# Side-chain preferences of a minibinder against a DUF1259 domain-containing protein

The surface that the binder covers on its target, a DUF1259 domain-containing protein from Actinomycetota, consists mainly of two hydrophobic loops, each bearing a tryptophan. The target's N-terminus and the positively charged start of a helix border this patch.

The target sequence, which may be a single domain of the protein, is: MATQHTRDVELPYPYPVVLDAIARSAPTAGITVNTVDPARGMVFGVRSMSMFSWGENVTMQLGQTAPTAPTQLRITSALAFGLVDWGRNRKNVDAVLAALTAFLDQHAAAARLA

The starting design is an 84-residue helical minibinder: MTRDELKAVIEDFQAAIDEDPDRYGDNPEGFLEFLERRLGDPDLARAVVEANRRLIAEVPPENAPKSFDEHIDLMYARLKEALQ

Folding the sequences together gives this model.
Amino acid sequence: MATQHTRDVELPYPYPVVLDAIARSAPTAGITVNTVDPARGMVFGVRSMSMFSWGENVTMQLGQTAPTAPTQLRITSALAFGLVDWGRNRKNVDAVLAALTAFLDQHAAAARLA
Amino acid sequence: MTRDELKAVIEDFQAAIDEDPDRYGDNPEGFLEFLERRLGDPDLARAVVEANRRLIAEVPPENAPKSFDEHIDLMYARLKEALQ
Repeated sequence: MATQHTRDVELPYPYPVVLDAIARSAPTAGITVNTVDPARGMVFGVRSMSMFSWGENVTMQLGQTAPTAPTQLRITSALAFGLVDWGRNRKNVDAVLAALTAFLDQHAAAARLA
Repeated sequence: MTRDELKAVIEDFQAAIDEDPDRYGDNPEGFLEFLERRLGDPDLARAVVEANRRLIAEVPPENAPKSFDEHIDLMYARLKEALQ
């Protein structure tokens, strides 16, 4: 039984734009952001307990091949405790990605890469 | 219902999540809907949902179950209490 869910995406925005957008939009997906590490390209947060879980650790790792290249993003949501995944890890990843893309569309359109 | 029957019902719901995660994943209303159909007993369905909610609320994170069977045991204890 899986205890985590990982998604890899490419976003047509520069790395600093995506990093800022993650930090600003993750709370709307229900993520409490604990760490923003620009040097390592990592944002770490948690989603609090629910009816189905004691909470999840959510990690967003950014990369890029060049300063003007699209941003590579890996989102991982993993159970902090317990071993039964009721589908919340996938929902967390979906919610983070949805919040991020909405934020980029609304606030970073001028920075979108071709 | 017995412990083994509860386990089978939860396994069936896990399979339902795998097959239709948008409908059933992280969805308390979907869980209740599934249980009502699977069990044919709305009061029992609600008791099963409540047993899981109580498990998460009452068991501290450091004591969270370390296996699926342990999760079922803790859930079943609460279900039995509710059905008395």

One target loop presents Met51, Phe52 and Trp54, and the other presents Phe81, Val84 and Trp86 before entering the helix that carries Arg88, Arg90 and Lys91. All complexes described here are computed models, and the binding outcomes are predictions drawn from them, not measurements. Each variant is made from, and compared with, the best design so far.

## The binder's loops and first helix

Pro65Leu replaces a proline that rests against target Trp54 from the loop preceding the binder's fourth helix. The substitution is a heavy loser for predicted binding. No reliable bound arrangement emerges, so the leucine's contacts are unknown, but the proline ring may be needed to shape this loop.

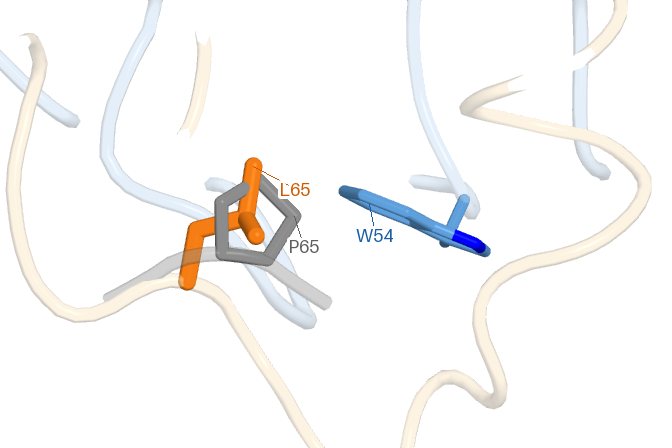
Pro65Leu beside target Trp54, with the old side chain in gray, the new one in orange and the target in blue. In every panel, a dashed line is a polar contact in that particular model; the text goes by what most predictions agree on, which may be fewer bonds.

Val9Leu enlarges a first-helix residue that has no persistent contact with the target. The variant is predicted to engage the target more strongly than the starting design does, and it becomes the best design so far. Leu9 makes no persistent contact either, although binder Asp22 no longer lies near the like charge of target Asp94. Any benefit is probably indirect.

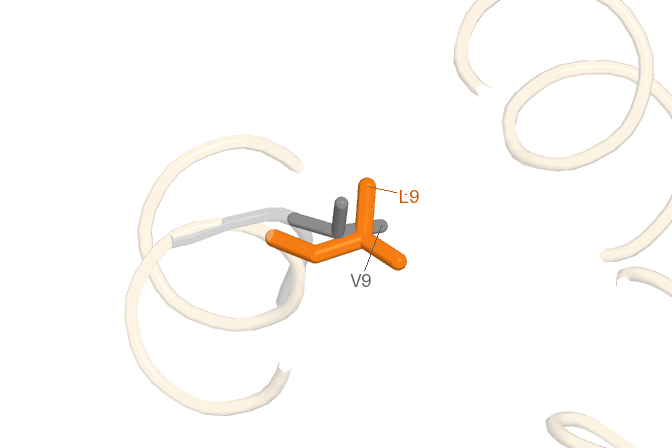
Val9Leu, with no target residue near enough to be drawn.

Gly25Ala adds a methyl group to a loop residue whose backbone hydrogen-bonds to target Lys91. Due to this substitution, the modelled interaction is undermined. Ala25 keeps the bond and also lies against target Gly87 and Lys91, so lost contacts are not the explanation. The loop may need a backbone conformation that glycine adopts most easily.

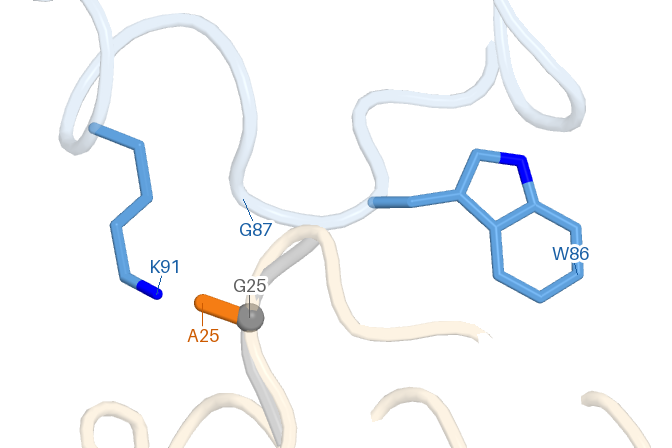
Gly25Ala with target Trp86, Gly87 and Lys91.

Pro65Tyr puts an aromatic ring in place of the proline that meets target Trp54. Should the binder carry it, its affinity is expected to fall sharply. Tyr65 reaches target Gly82, Leu83 and Val84 as well as Trp54, while binder Asp22 again approaches target Asp94. The wider contact apparently cannot make up for losing proline's compact, constrained shape.

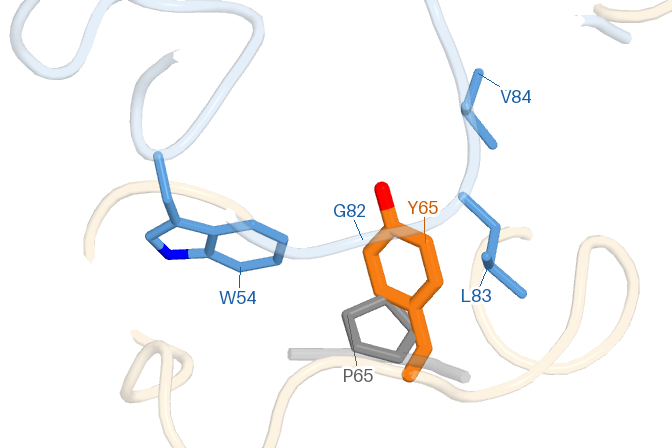
Pro65Tyr with target Trp54, Gly82, Leu83 and Val84.

Asp26Pro alters a loop residue that shares a backbone-to-backbone hydrogen bond with target Trp86 and lies against target Arg88 in a salt bridge. In the predictions it loses by a wide margin, and the complex cannot be modelled with confidence. Proline has neither an amide hydrogen nor a negative charge, so it could disrupt both interactions while also bending the loop.

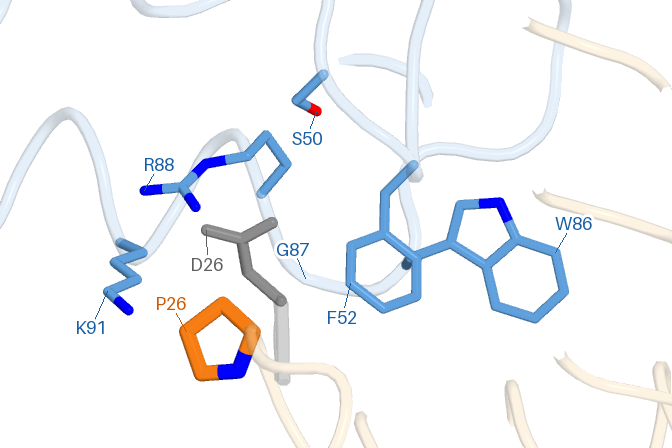
Asp26Pro among target residues including Trp86, Gly87 and Arg88.

Pro65Arg + Lys66Asn changes both the proline on target Trp54 and its neighbour, which only grazes target Leu83. This variant is predicted to bind far less strongly than the best design so far, and its placement on the target is uncertain. Loss of the proline would fit the earlier results, although the effect of Lys66Asn cannot be separated.

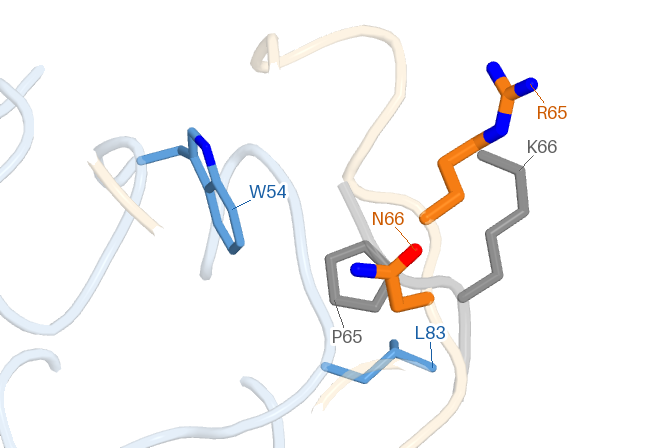
Pro65Arg + Lys66Asn laid onto the earlier design's pose, beside target Trp54 and Leu83.

Asp26Pro + Phe68Leu replaces the aspartate bonded to target Trp86 and Arg88, together with a fourth-helix phenylalanine that touches target Met1 and Val84. With this pair, the computed interaction is severely undermined, and no dependable complex is obtained. Asp26Pro is already very damaging alone, so little can be inferred about Leu68.

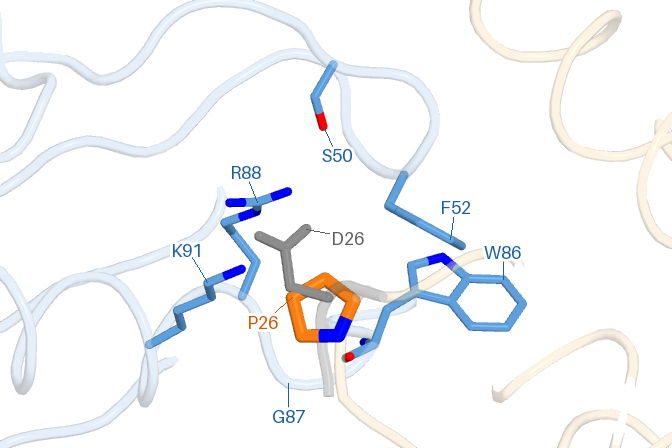
The Asp26Pro substitution of this pair, near target Phe52, Trp86 and Arg88.

## Around target Met51 and the basic helix

Val49Met + Asn52Gln lengthens two side chains of the binder's third helix, which contact target Met51 and Trp86, respectively. Should the binder carry both, its predicted affinity rises, and the pair joins Leu9 in the best design so far. Binder Met49 stays against target Met51, while Gln52 keeps the Trp86 contact, touches Met51 and hydrogen-bonds to its backbone. Longer, flexible side chains may reach this loop more comfortably, though neither substitution can be credited alone.

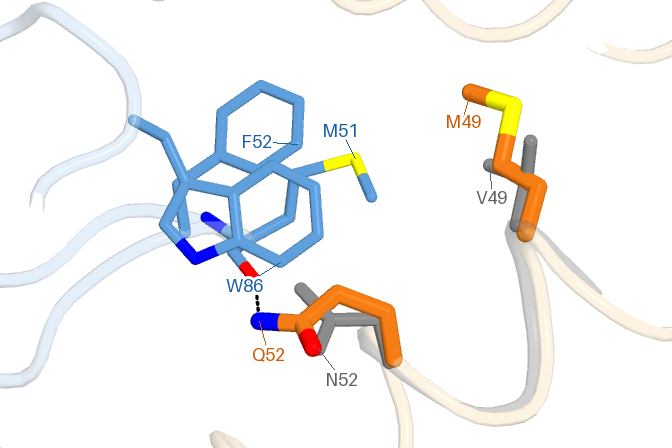
Val49Met + Asn52Gln with target Met51, Phe52 and Trp86.

Pro28Glu introduces a charge early in the second helix, where proline adjoins target Met51 and Phe52. The substitution is about neutral for predicted binding and is not kept. Glu28 meets the same residues, perhaps through its methylene groups, which would leave the carboxylate free to face solvent.

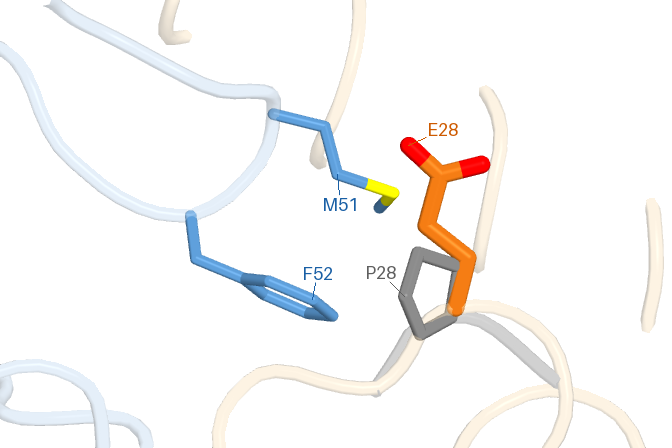
Pro28Glu beside target Met51 and Phe52.

Gly25Glu places an acidic side chain on the loop residue whose backbone bonds to target Lys91. The variant is modelled as engaging the target much less strongly than the best design so far. Glu25 touches target Gly87, Arg90 and Lys91 and forms a salt bridge with Arg90, but it loses the backbone bond and approaches target Asp94. As with alanine, a side chain may strain the loop, with charge repulsion a possible further cost.

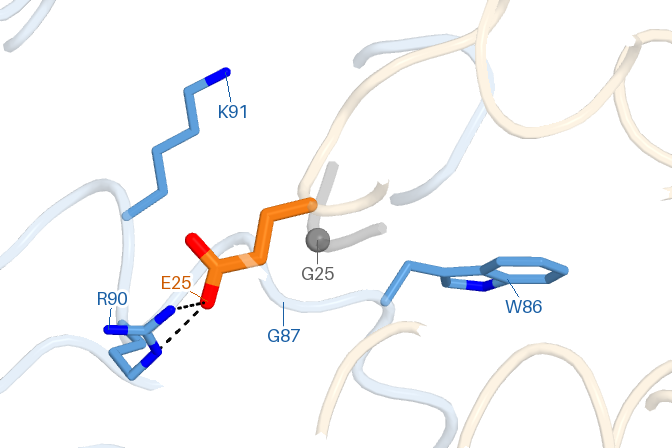
Gly25Glu with target Trp86, Gly87, Arg90 and Lys91.

## Around target Val84 and Trp54

Gln14Leu exchanges a polar first-helix residue, in contact with target Met1, for an aliphatic one. Due to Gln14Leu, the predicted interaction is reinforced, and the substitution is carried forward. Leu14 lies against target Val84 instead of Met1. Leucine plausibly suits this nonpolar patch because it can be buried without stripping water from an amide.

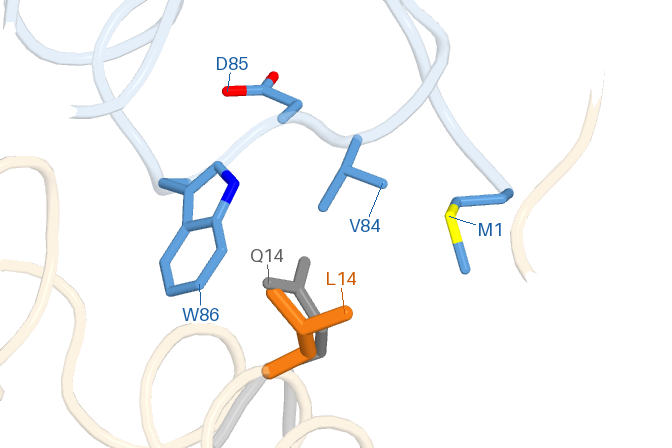
Gln14Leu with target Met1, Val84, Asp85 and Trp86.

Ile56Phe enlarges a third-helix residue that spans target Met51, Phe52, Ser53 and Trp54 and bonds to Trp54 through its backbone. Should the binder carry it, its computed affinity drops steeply. Phe56 keeps those neighbours but loses the hydrogen bond, and binder Gln52 loses its bond to target Met51. Binder His71 also shifts from target Val84 to Trp86, suggesting that the bulky ring changes how the whole binder sits.

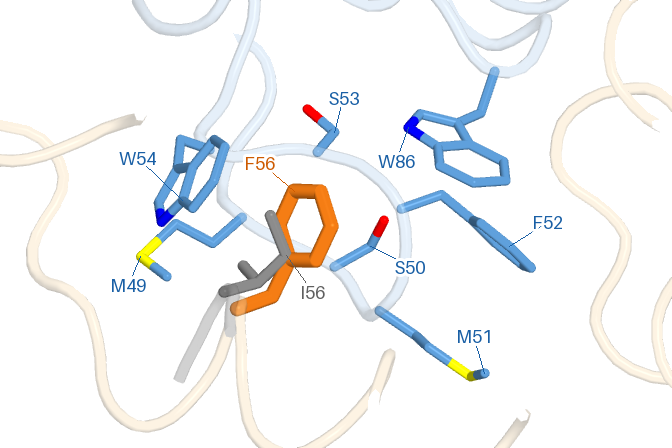
Ile56Phe with target residues Met49 through Trp54 and Trp86.

Ala64Arg brings a long, charged side chain to a loop position touching target Trp54 and Phe81. It counts as a loser for predicted binding. Arg64 retains both contacts, but binder Val59 and Pro61 come away from Trp54, and the Val59 backbone bond to it is lost. A small residue probably lets the loop close around the tryptophan.

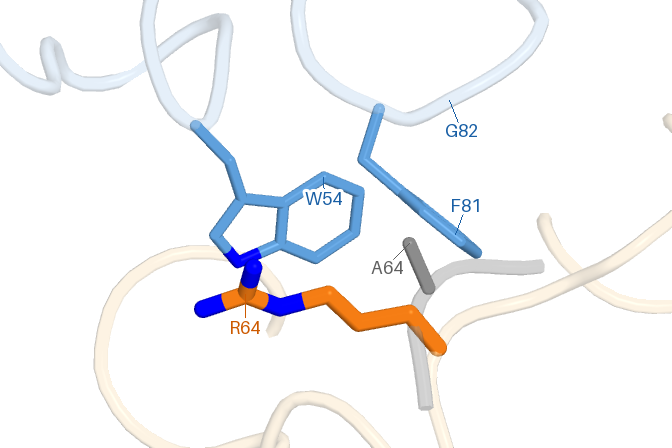
Ala64Arg with target Trp54, Phe81 and Gly82.

## The rim and the aromatic contacts

Pro21Trp sets a large ring at a loop position next to target Arg90. The variant is predicted to engage the target about as strongly as the best design so far, which stays unchanged. Trp21 touches target Lys91 as well as Arg90, and binder Asp26 gains contact with target Gly87. Covering flexible, charged side chains at the rim may offer little benefit.

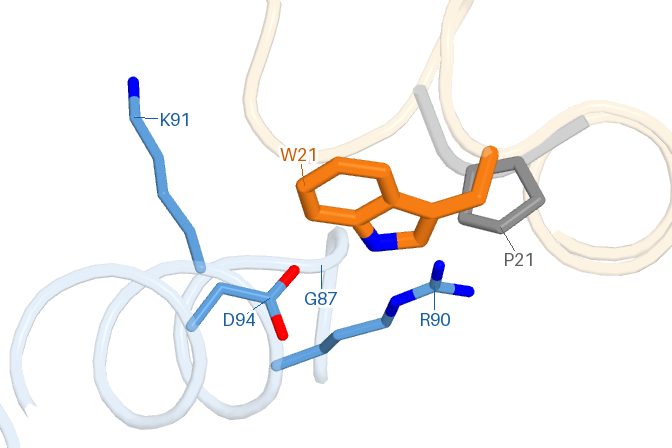
Pro21Trp with target Gly87, Arg90, Lys91 and Asp94.

Ser67Ile puts a hydrophobic side chain on a loop residue that only brushes target Leu83. The modelled interaction is essentially undisturbed, and serine is retained. Ile67 makes an equally marginal contact, so it probably buries little additional surface.

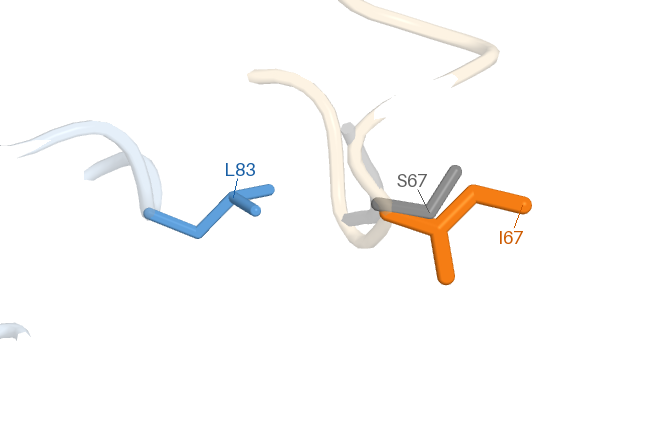
Ser67Ile near target Leu83.

Phe31Glu replaces a second-helix ring that sits against target Phe52 and Trp86. Should the binder carry this substitution, its affinity is expected to fall greatly. Glu31 keeps only the Phe52 contact, and a new salt bridge between binder Asp26 and target Arg47 does not compensate. The likely costs are lost aromatic packing and a charge placed in nonpolar surroundings.

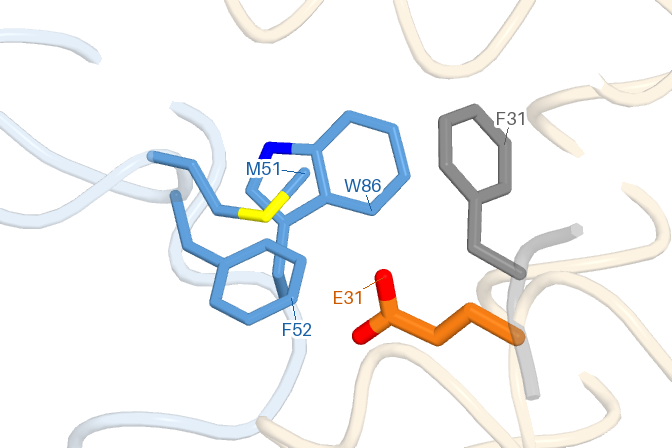
Phe31Glu with target Met51, Phe52 and Trp86.

Pro65Asn substitutes a small polar residue for the proline against target Trp54. It is a decided loser, with far weaker predicted binding. Asn65 makes only glancing contact with target Trp54, Gly82, Leu83 and Val84. Since aliphatic, aromatic and polar replacements all fare badly, proline's particular geometry seems to be what matters.

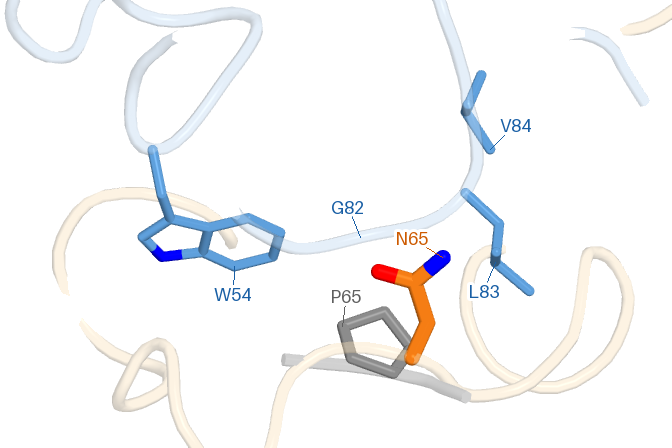
Pro65Asn with target Trp54, Gly82, Leu83 and Val84.

Leu14Phe exchanges the leucine on target Val84 for a larger, aromatic residue. The variant is predicted to bind less strongly than the best design so far. Phe14 reaches target Met1, Val84 and Trp86, but binder Phe68 loses its own contact with Val84. The new ring may crowd a patch that leucine already fills adequately.

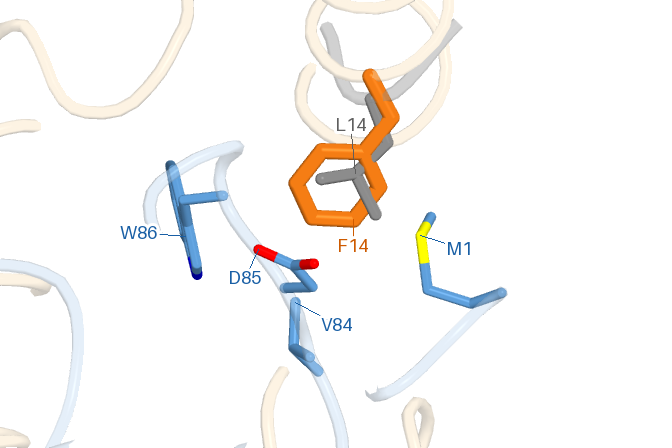
Leu14Phe with target Met1, Val84, Asp85 and Trp86.

Pro61Lys changes a loop proline that contacts target Trp54 and Phe81. The computed interaction is largely undisturbed, and the substitution is not adopted. Lys61 preserves both contacts, presumably by laying its aliphatic stem along the rings.

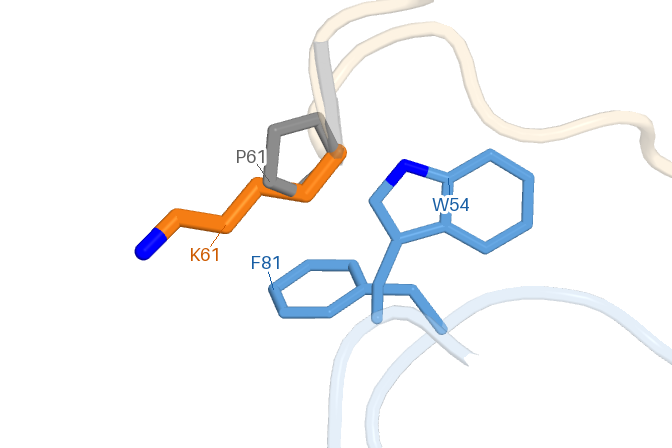
Pro61Lys beside target Trp54 and Phe81.

## The interface as a whole

The best design overall carries Val9Leu + Gln14Leu + Val49Met + Asn52Gln. It is predicted to bind far better than the starting design, and its interface is modelled with confidence.

Its sequence is: MTRDELKALIEDFLAAIDEDPDRYGDNPEGFLEFLERRLGDPDLARAVMEAQRRLIAEVPPENAPKSFDEHIDLMYARLKEALQ

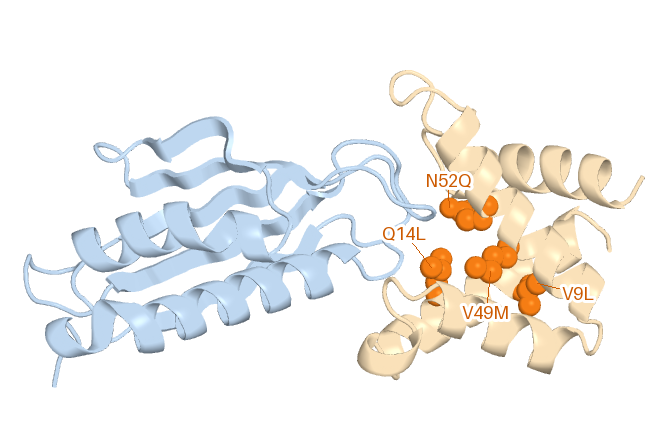
The final complex, with the target in pale blue, the binder in pale orange and the side chains that differ from the start as orange spheres.

The predictions favor a binder that surrounds both target tryptophans with closely fitted nonpolar side chains and anchors them through its backbone. Target Trp86 is covered by binder Ile10, Phe13, Ile17 and Phe31 and hydrogen-bonded by Asp26. Target Trp54 is enclosed by binder Leu55, Ile56, Val59, Pro61, Ala64 and Pro65, with backbone bonds from Ile56 and Val59. Among the residues compared, the preferred ones are an aromatic ring at binder position 31, a branched aliphatic chain at 56, a small side chain at 64 and proline at 65, with glycine and aspartate at 25 and 26.

Around this core, predicted binding benefits from leucine at binder position 14 against target Val84, from methionine and glutamine together at 49 and 52 against target Met51, and from leucine at 9, away from direct contact. Binder positions 21, 28, 61 and 67 each tolerate the one replacement examined, without gain. The models disfavor extra bulk at 14, 56 and 64, an acidic residue at 31, a side chain at 25, proline at 26 and loss of proline at 65. Added contacts or salt bridges are not expected to help when they come at the expense of loop shape, backbone hydrogen bonds or existing hydrophobic packing.